Interviewer: The target is YjcQ, an uncharacterized protein from Bacillus subtilis. Its site is mostly helical and brings together residues from both ends of the chain shown.

The target sequence is: MNKDKLRYAILKEIFEGNTPLSENDIGVTEDQFDDAVNFLKREGYIIGVHYSDDRPHLYKLGPELTEKGENYLKENGTWSKAYKTIKEIKDWIK

The starting design, a 92-residue minibinder, is: SNPEEEENVDRTVAIRKILAPIFKRLKDMGKVSDEEIDASVAEARRKIEALGLLKDPELAEETYSLIKQMMSEFVFKGAKPIALFFRLFLFL

The two are predicted to dock like this:
């Protein structure tokens, strides 16, 4: 599992307003998801993470990208094409 | 931009284009056997190989194993397609 792609996906989902967001939405484990969210918060890519039961939560309201988070999306823009095809799947397979 | 990463993105997009119609067919069939999953994996494999998308044999076999797992979870566990295709994106 590519950790940088997971971080990109979480940032992109928050940026597009697709919260609440959890590991089941992305098909990763709790540990993989929590590691990614904790990294993004610790390193200053996102704000508005809520902690409950020693786990980070990305609730409907609160999460947003910092300028550093938006720059991460721009710097990794090559993944945008592949990411977009994932989002189109729901229109195809419902 | 990184040319190797751009090639990887194009490969991911192409594999998704092969898989989505197969997943749609599996959903429409209702009851799907293990034999139909194996046949669907074989169909995906033929199309991927025809386009030369996975040149590394080890990566190719790991990818086909993941595709079978995705189809099985979709059919037998009701896994959401969007989550399964996220796994493919994160894998490649």
């Amino acid at each position: 599992m590519n950790k940088d792609k997971l971080r990109y996906a979480i940032l992109k989902e928050i940026f597009e307003g697709n919260t609440p967001l959890s590991e089941n939405d992305i098909g990763v484990t709790e540990d993989q998801f929590d590691d990614a969210v904790n990294f993004l918060k610790r390193e200053g890519y996102i704000i508005g993470v809520h902690y409950s039961d020693d786990r980070p939560h990305l609730y409907k309201l609160g999460p947003e990208l910092t300028e550093k988070g938006e720059n991460y999306l721009k710097e990794n823009g090559t993944w945008s094409k592949a990411y977009k095809t994932i989002k189109e799947i729901k229109d195809w397979i419902k | 931009s990184n040319p190797e990463e751009e090639e990887n993105v194009d490969r991911t997009v192409a594999i998704r284009k092969i898989l989505a119609p197969i997943f749609k067919r599996l959903k429409d069939m209702g009851k799907v056997s293990d034999e139909e999953i194996d046949a669907s994996v074989a169909e995906a494999r033929r199309k991927i190989e025809a386009l030369g998308l996975l040149k590394d044999p080890e990566l190719a076999e790991e990818t086909y194993s993941l595709i079978k797992q995705m189809m099985s979870e979709f059919v037998f566990k009701g896994a959401k397609p969007i989550a399964l295709f996220f796994r493919l994106f994160l894998f490649l």

How do they meet?

Designer: Mainly through the binder's first and fourth helices. All structures and changes in binding here are computed, not measured.

Interviewer: What do the binder mutations Glu5Phe, Phe85Trp and Arg87His do together?

Designer: Binder Glu5 hydrogen-bonds to target Trp79, while Phe85 and Arg87 rest on target Ile89 and Gly27. The predicted effect is strongly negative. No reliable binding geometry emerges, so contacts cannot explain the loss. The starting design remains the baseline, the best so far, on which each mutant is built.

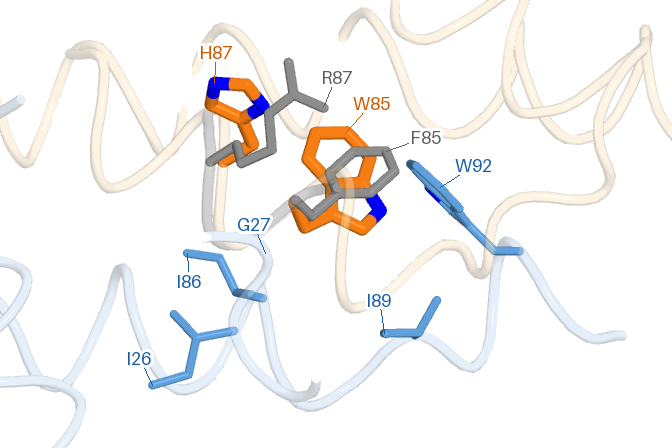
Phe85Trp and Arg87His near target Gly27, Ile86 and Ile89, with old side chains gray, new ones orange and target residues blue. Dashes in these pictures mark polar contacts in a single prediction; the text goes by what most predictions agree on, which may be fewer bonds.

Interviewer: What about Ile82Glu with Arg87Lys?

Designer: In the fourth helix, Ile82 lies against target Lys87, and Arg87 against target Gly27. The pair is predicted to stabilize the complex greatly and becomes the baseline. Glu82 keeps the packing and adds a salt bridge to target Lys87, while the binder's own Lys87 still meets Gly27. The bridge probably outweighs repulsion from nearby target Glu13, though neither mutation is tested alone.

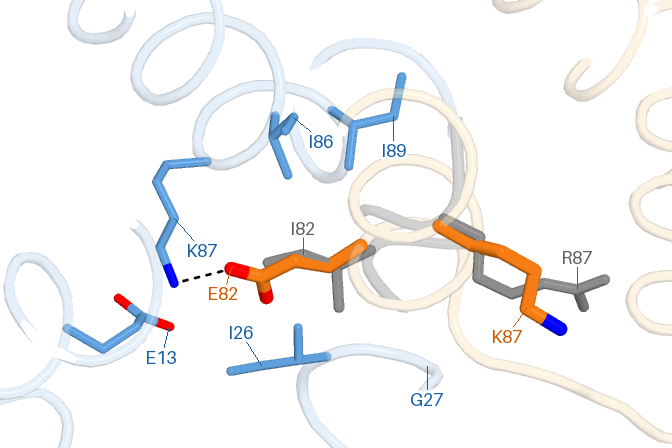
Ile82Glu and Arg87Lys beside target Glu13, Gly27 and Lys87.

Interviewer: And Glu5Met with Lys27Trp?

Designer: Binder Glu5 now pairs with target Lys5 as well as Trp79, and Lys27 hydrogen-bonds to the backbone of target Lys94. The predicted effect is negative. Met5 touches target Thr78 and Trp79, and Trp27 meets target Ile93, but this packing seems a poor substitute for the lost polar bonds.

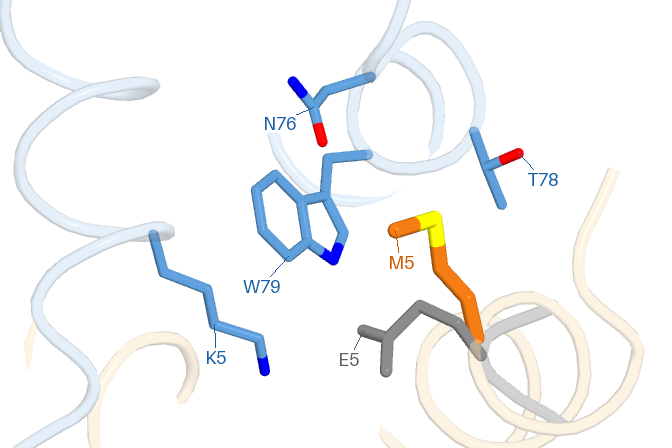
Glu5Met with target Lys5, Thr78 and Trp79.

Interviewer: How do Asn8Gln and Lys87Ser fare?

Designer: Binder Asn8 grazes target Lys5, and binder Lys87 covers target Gly27. This mutant is predicted to destabilize the complex severely. Gln8 stays marginal, Ser87 hydrogen-bonds to the Gly27 backbone, and binder Glu5 loses its hold on target Lys5 and Trp79. That loss, or the shorter reach of serine, may be responsible.

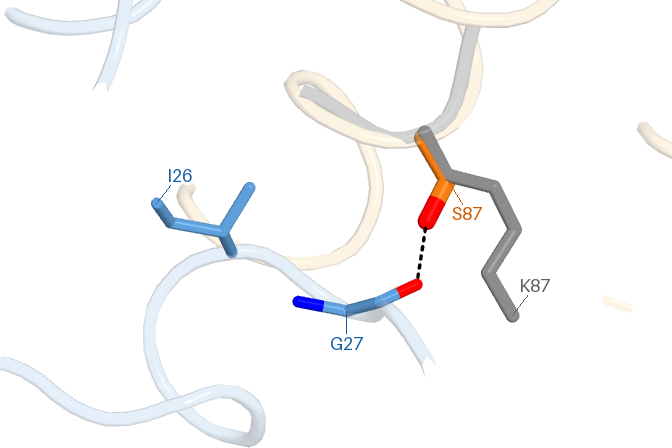
Lys87Ser next to target Ile26 and Gly27.

Interviewer: What comes of Phe74Trp and Ala83Tyr?

Designer: Phe74, in the third helix, only brushes target Ile93, and Ala83 skims target Asn24 through Gly27. The predicted effect is neutral, so the baseline stays. Trp74 reaches target Trp92, and Tyr83 hydrogen-bonds to target Glu13 while touching Leu21 and Asp25. Packing lost elsewhere, on target Thr78 and Ile93, may cancel these gains.

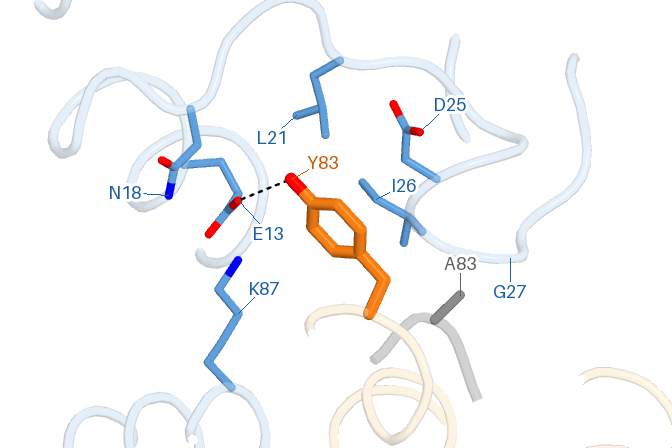
Ala83Tyr among target Glu13, Leu21 and Asp25.

Interviewer: And Glu5His with Phe86Leu?

Designer: Glu5 holds target Lys5 and Trp79, while Phe86 nestles among target Ala9, Glu13, Ile26, Tyr83 and Ile86. Here the predicted effect is strongly negative. His5 still touches Trp79 but lacks the polar bonds, and Leu86 no longer reaches Ala9 or Glu13. Both the missing charge and a less completely filled pocket could contribute.

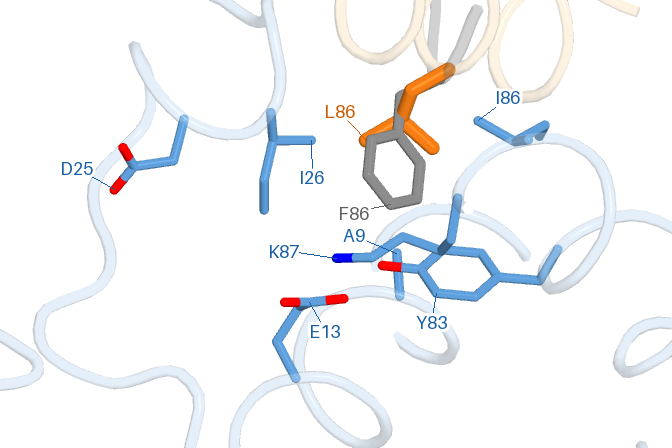
Phe86Leu amid target Ala9, Ile26, Tyr83 and Ile86.

Interviewer: What about Pro3Lys, Ala14Glu and Arg16Ala?

Designer: Of these first-helix residues, only Arg16 has lasting contacts, with target Thr85, Ile89 and Trp92. The mutant is predicted to stabilize the complex and becomes the baseline. Lys3 and Glu14 stay off the interface and Ala16 hardly reaches it, but binder Asn2 gains a hydrogen bond to target Thr78, and Ala20 and Phe74 settle on target Ile89 and Ile93. Removing a bulky charge from a largely nonpolar surface may help, though the mutations cannot be separated.

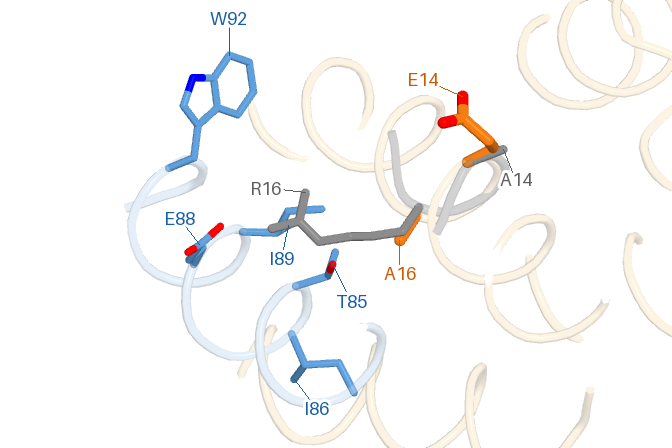
Arg16Ala and Ala14Glu with target Thr85, Ile89 and Trp92.

Interviewer: What do Val9Thr and Ser72Lys do?

Designer: Binder Val9 touches target Thr78, Trp79, Lys81 and Ala82, whereas Ser72 has no regular partner. Predicted stability is about unchanged. Thr9 keeps only Ala82, and Lys72 stays clear. A new salt bridge from binder Lys80 to target Asp25 may help compensate.

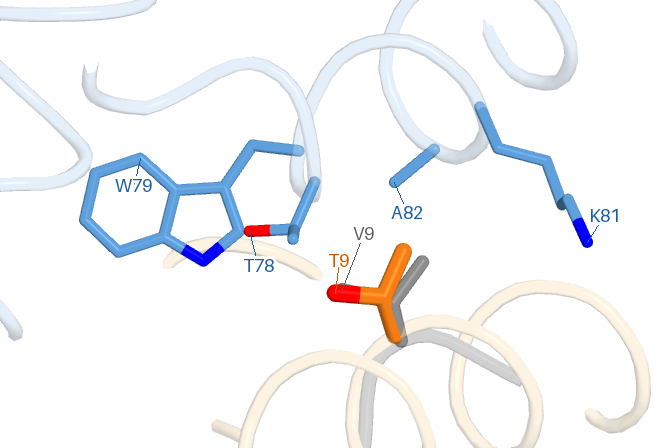
Val9Thr facing target Thr78, Trp79, Lys81 and Ala82.

Interviewer: How about Asn2Glu, Ala20Ile and Ala83Ser?

Designer: Binder Asn2 bonds to target Thr78, Ala20 sits on target Ile89 and Ile93, and Ala83 on target Asp25. The predicted effect is neutral. Glu2 loses the hydrogen bond, Ile20 meets target Ile89 and Trp92, and Ser83 bonds to the backbone of target Asn24 and Gly27, apparently an even trade.

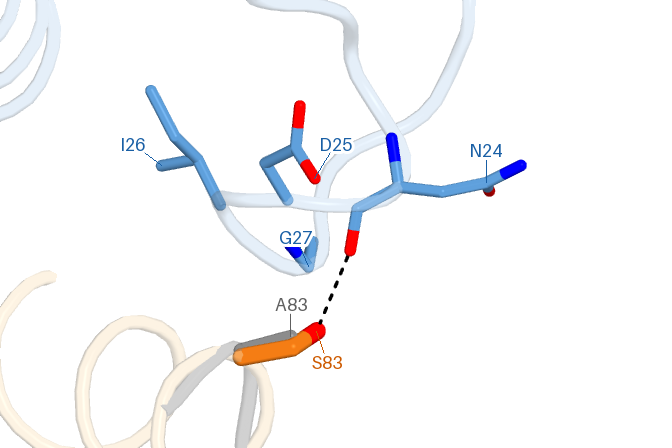
Ala83Ser alongside target Asn24, Asp25 and Gly27.

Interviewer: And Val13Glu, Ala20Val and Ala83Met?

Designer: Val13 lies against target Lys81, Ala82 and Thr85, and the alanines sit as just described. The combination is predicted to destabilize the complex greatly. Binder Glu13 loses Thr85, Val20 shifts to target Trp92, and Met83 touches target Asp25 and Gly27. Binder Asn2 and Glu5 also lose their polar bonds. A charge at a packed position may displace the first helix, but it is not tested alone.

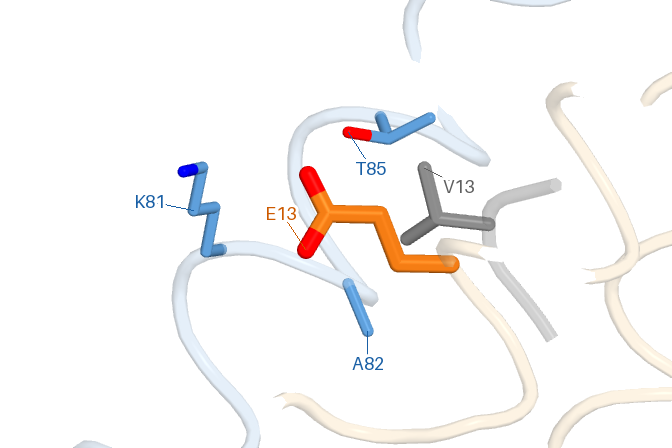
Val13Glu opposite target Lys81, Ala82 and Thr85.

Interviewer: What happens with Asp10Trp and Lys17Val?

Designer: Asp10 forms a salt bridge with target Lys81, and Lys17 just brushes target Ile89. The predicted effect is negative. Val17 reaches target Trp92, but Trp10 finds no lasting partner. The likely cost is the lost bridge, along with the polar bonds of binder Asn2 and Glu5, which vanish again.

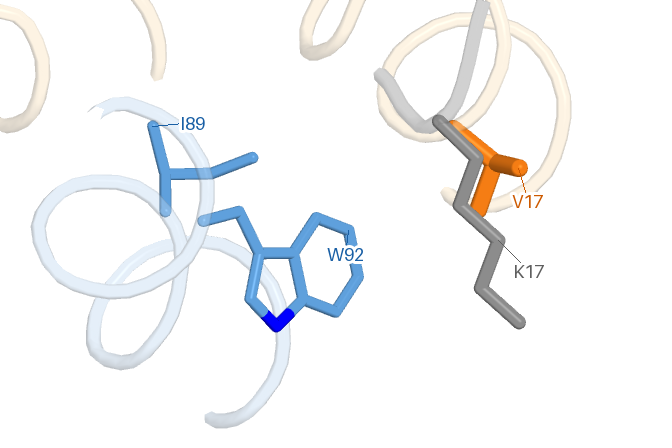
Lys17Val near target Ile89 and Trp92.

Interviewer: And Ala16Met with Lys31Asn?

Designer: Ala16 scarcely reaches target Thr85 and Ile89, and Lys31, in a binder loop, has no stable contact. The predicted effect is slightly positive, making this the baseline. Met16 lies against target Thr85 and Ile86, while Asn31 stays off the interface. Methionine plausibly fills the space without restoring arginine's charge, although the loop mutation may contribute.

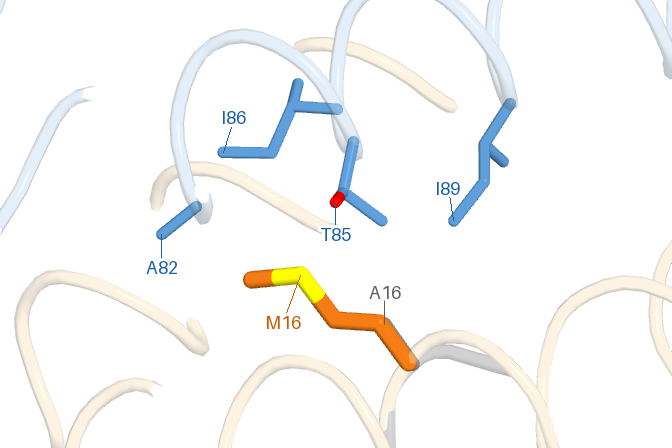
Ala16Met beside target Thr85, Ile86 and Ile89.

Interviewer: What about Val9Asp, Lys80Ser and Lys87Arg?

Designer: Val9 now touches only target Thr78, Lys80 grazes target Asp25, and binder Lys87 rests on target Gly27. No real change in stability is predicted. Asp9 meets target Trp79 and bonds to the backbone of target Ala82, Ser80 is free, and Arg87 keeps Gly27. The new contacts may offset losses near the start of the first helix, including the Glu5 salt bridge.

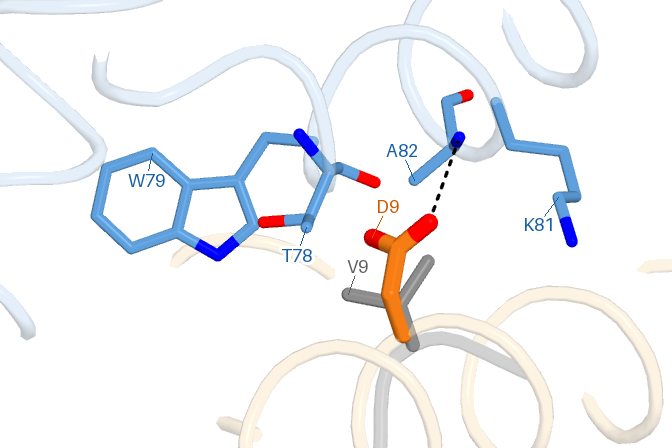
Val9Asp with target Thr78, Trp79 and Ala82.

Interviewer: And Lys87Arg paired with Glu82Asp?

Designer: Binder Glu82 bridges to target Lys87 and touches target Lys90, while binder Lys87 meets target Gly27. The predicted effect is neutral. Asp82 preserves the bridge and Arg87 the packing, suggesting that either acid and either long basic residue will serve.

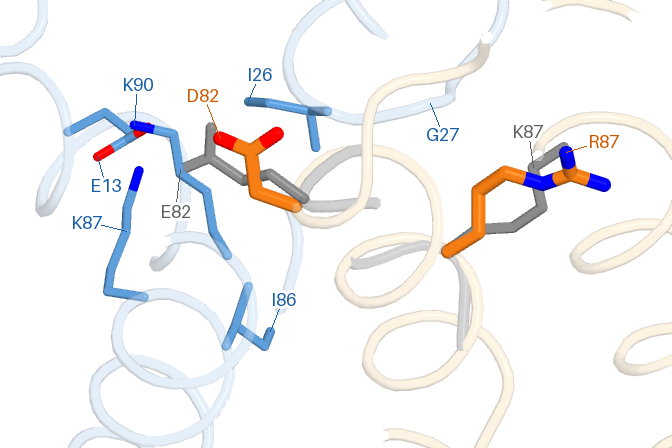
Glu82Asp and Lys87Arg near target Gly27, Lys87 and Lys90.

Interviewer: How do Val9Ile and Ala83Ser fare?

Designer: Val9 contacts target Thr78, and Ala83 skims target Asn24 through Gly27. The complex is predicted to be about as stable as before. Ile9 adds target Trp79 and Ala82, and Ser83 touches target Asp25, but binder Asn2 loses its hydrogen bond, perhaps evening things out.

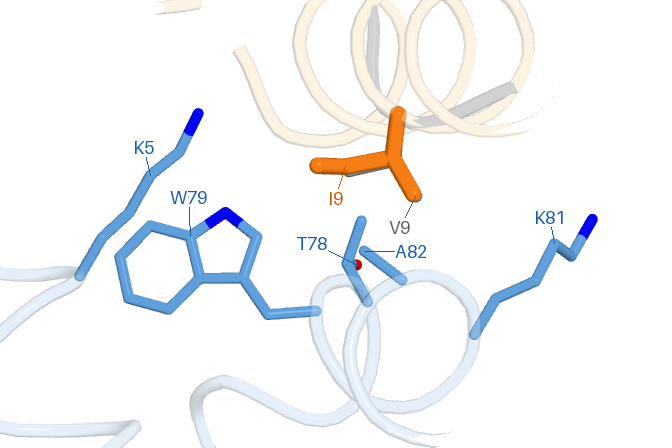
Val9Ile against target Thr78, Trp79 and Ala82.

Interviewer: What if Val9Ile comes with Ala83Thr instead?

Designer: From the same starting contacts, the predicted effect is again neutral. Ile9 meets target Thr78 and Trp79, and Thr83 bonds to the backbone of target Asn24 and Asp25. Such bonds may merely replace those made with water.

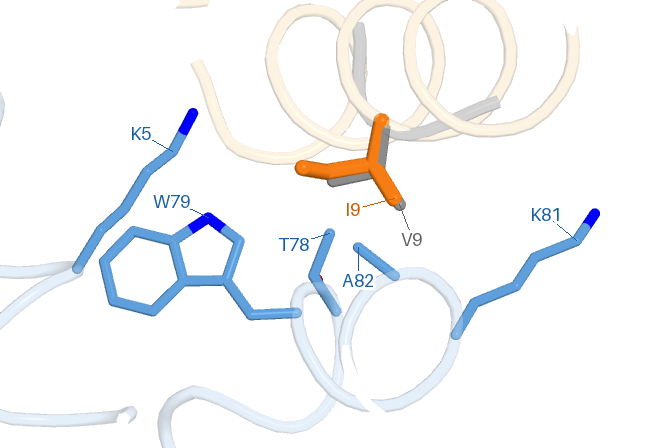
Val9Ile near target Lys5, Thr78 and Trp79.

Interviewer: And Ala83Leu with Phe86Leu?

Designer: Ala83 has only those glancing contacts, whereas Phe86 sits among target Ala9, Ile26, Tyr83 and Ile86. This pair is predicted to destabilize the complex severely. Leu83 hardly engages, and Leu86 picks up target Glu13 but loses Ala9 and Ile86. Since position 83 accepts several other residues and both Phe86Leu mutants fare badly, the missing ring is the likelier cause.

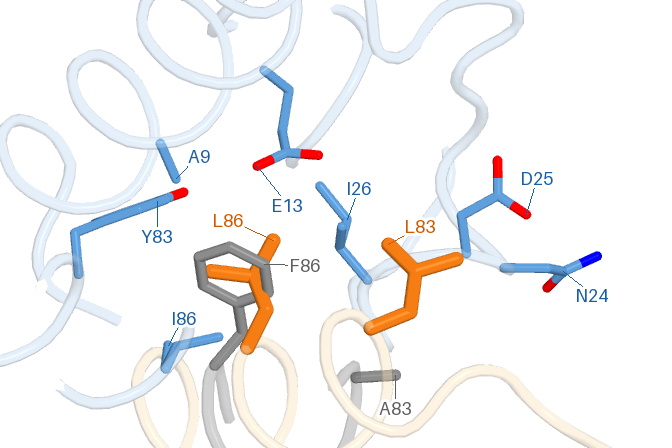
Phe86Leu and Ala83Leu among target Ala9, Asp25, Ile26 and Tyr83.

Interviewer: What do Met16Phe and Ala20Ile do?

Designer: Met16 rests on target Thr85 and Ile86, and Ala20 on target Ile89 and Trp92. Predicted stability is essentially level, so the baseline stays. Phe16 and Ile20 keep the same partners, and the extra bulk seems to add nothing.

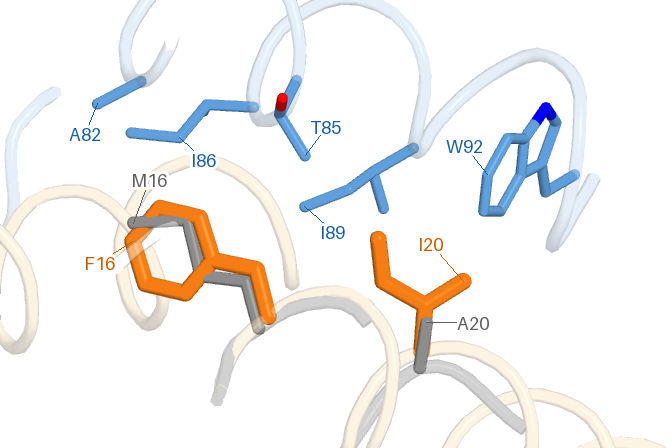
Met16Phe and Ala20Ile along target Thr85, Ile86, Ile89 and Trp92.

Interviewer: Which design is best overall?

Designer: The one carrying Pro3Lys, Ala14Glu, Arg16Met, Lys31Asn, Ile82Glu and Arg87Lys. Together they are predicted to stabilize the complex greatly relative to the start, and the interface is modelled with confidence.

Its sequence is: SNKEEEENVDRTVEIMKILAPIFKRLKDMGNVSDEEIDASVAEARRKIEALGLLKDPELAEETYSLIKQMMSEFVFKGAKPEALFFKLFLFL

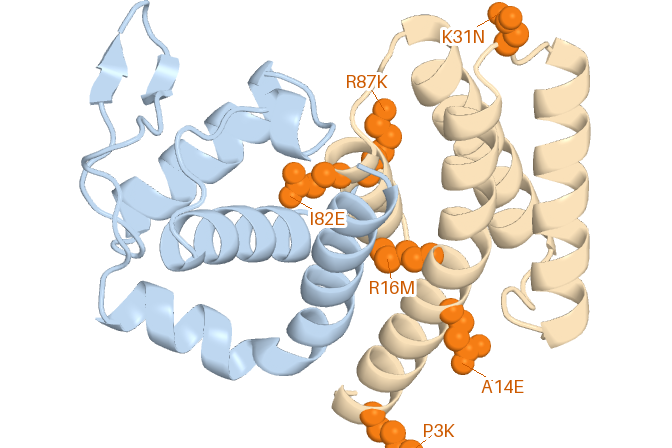
The whole final complex, with the target pale blue, the binder pale orange and side chains that differ from the start as orange spheres.

Interviewer: So what does this target want from a binder?

Designer: In the fourth helix, the predictions favor an aromatic Phe86 against target Ala9, Ile26, Tyr83 and Ile86, an acid at 82 facing target Lys87, and lysine or arginine at 87 over target Gly27. Binder Phe85, Phe89 and Leu90 supply further nonpolar packing, although their individual worth is untested.

In the first helix, they favor Glu5 by target Lys5 and Trp79, Asp10 by target Lys81, a nonpolar Val13, and methionine or phenylalanine at 16. Binder positions 9, 20 and 83 tolerate several side chains, but extra contacts there bring no clear predicted gain.

With the caution that every mutant combines mutations, the predictions argue against shrinking Phe86 to leucine, putting serine or histidine at 87, charging position 13, or trading the acids at 5 and 10 for nonpolar bulk.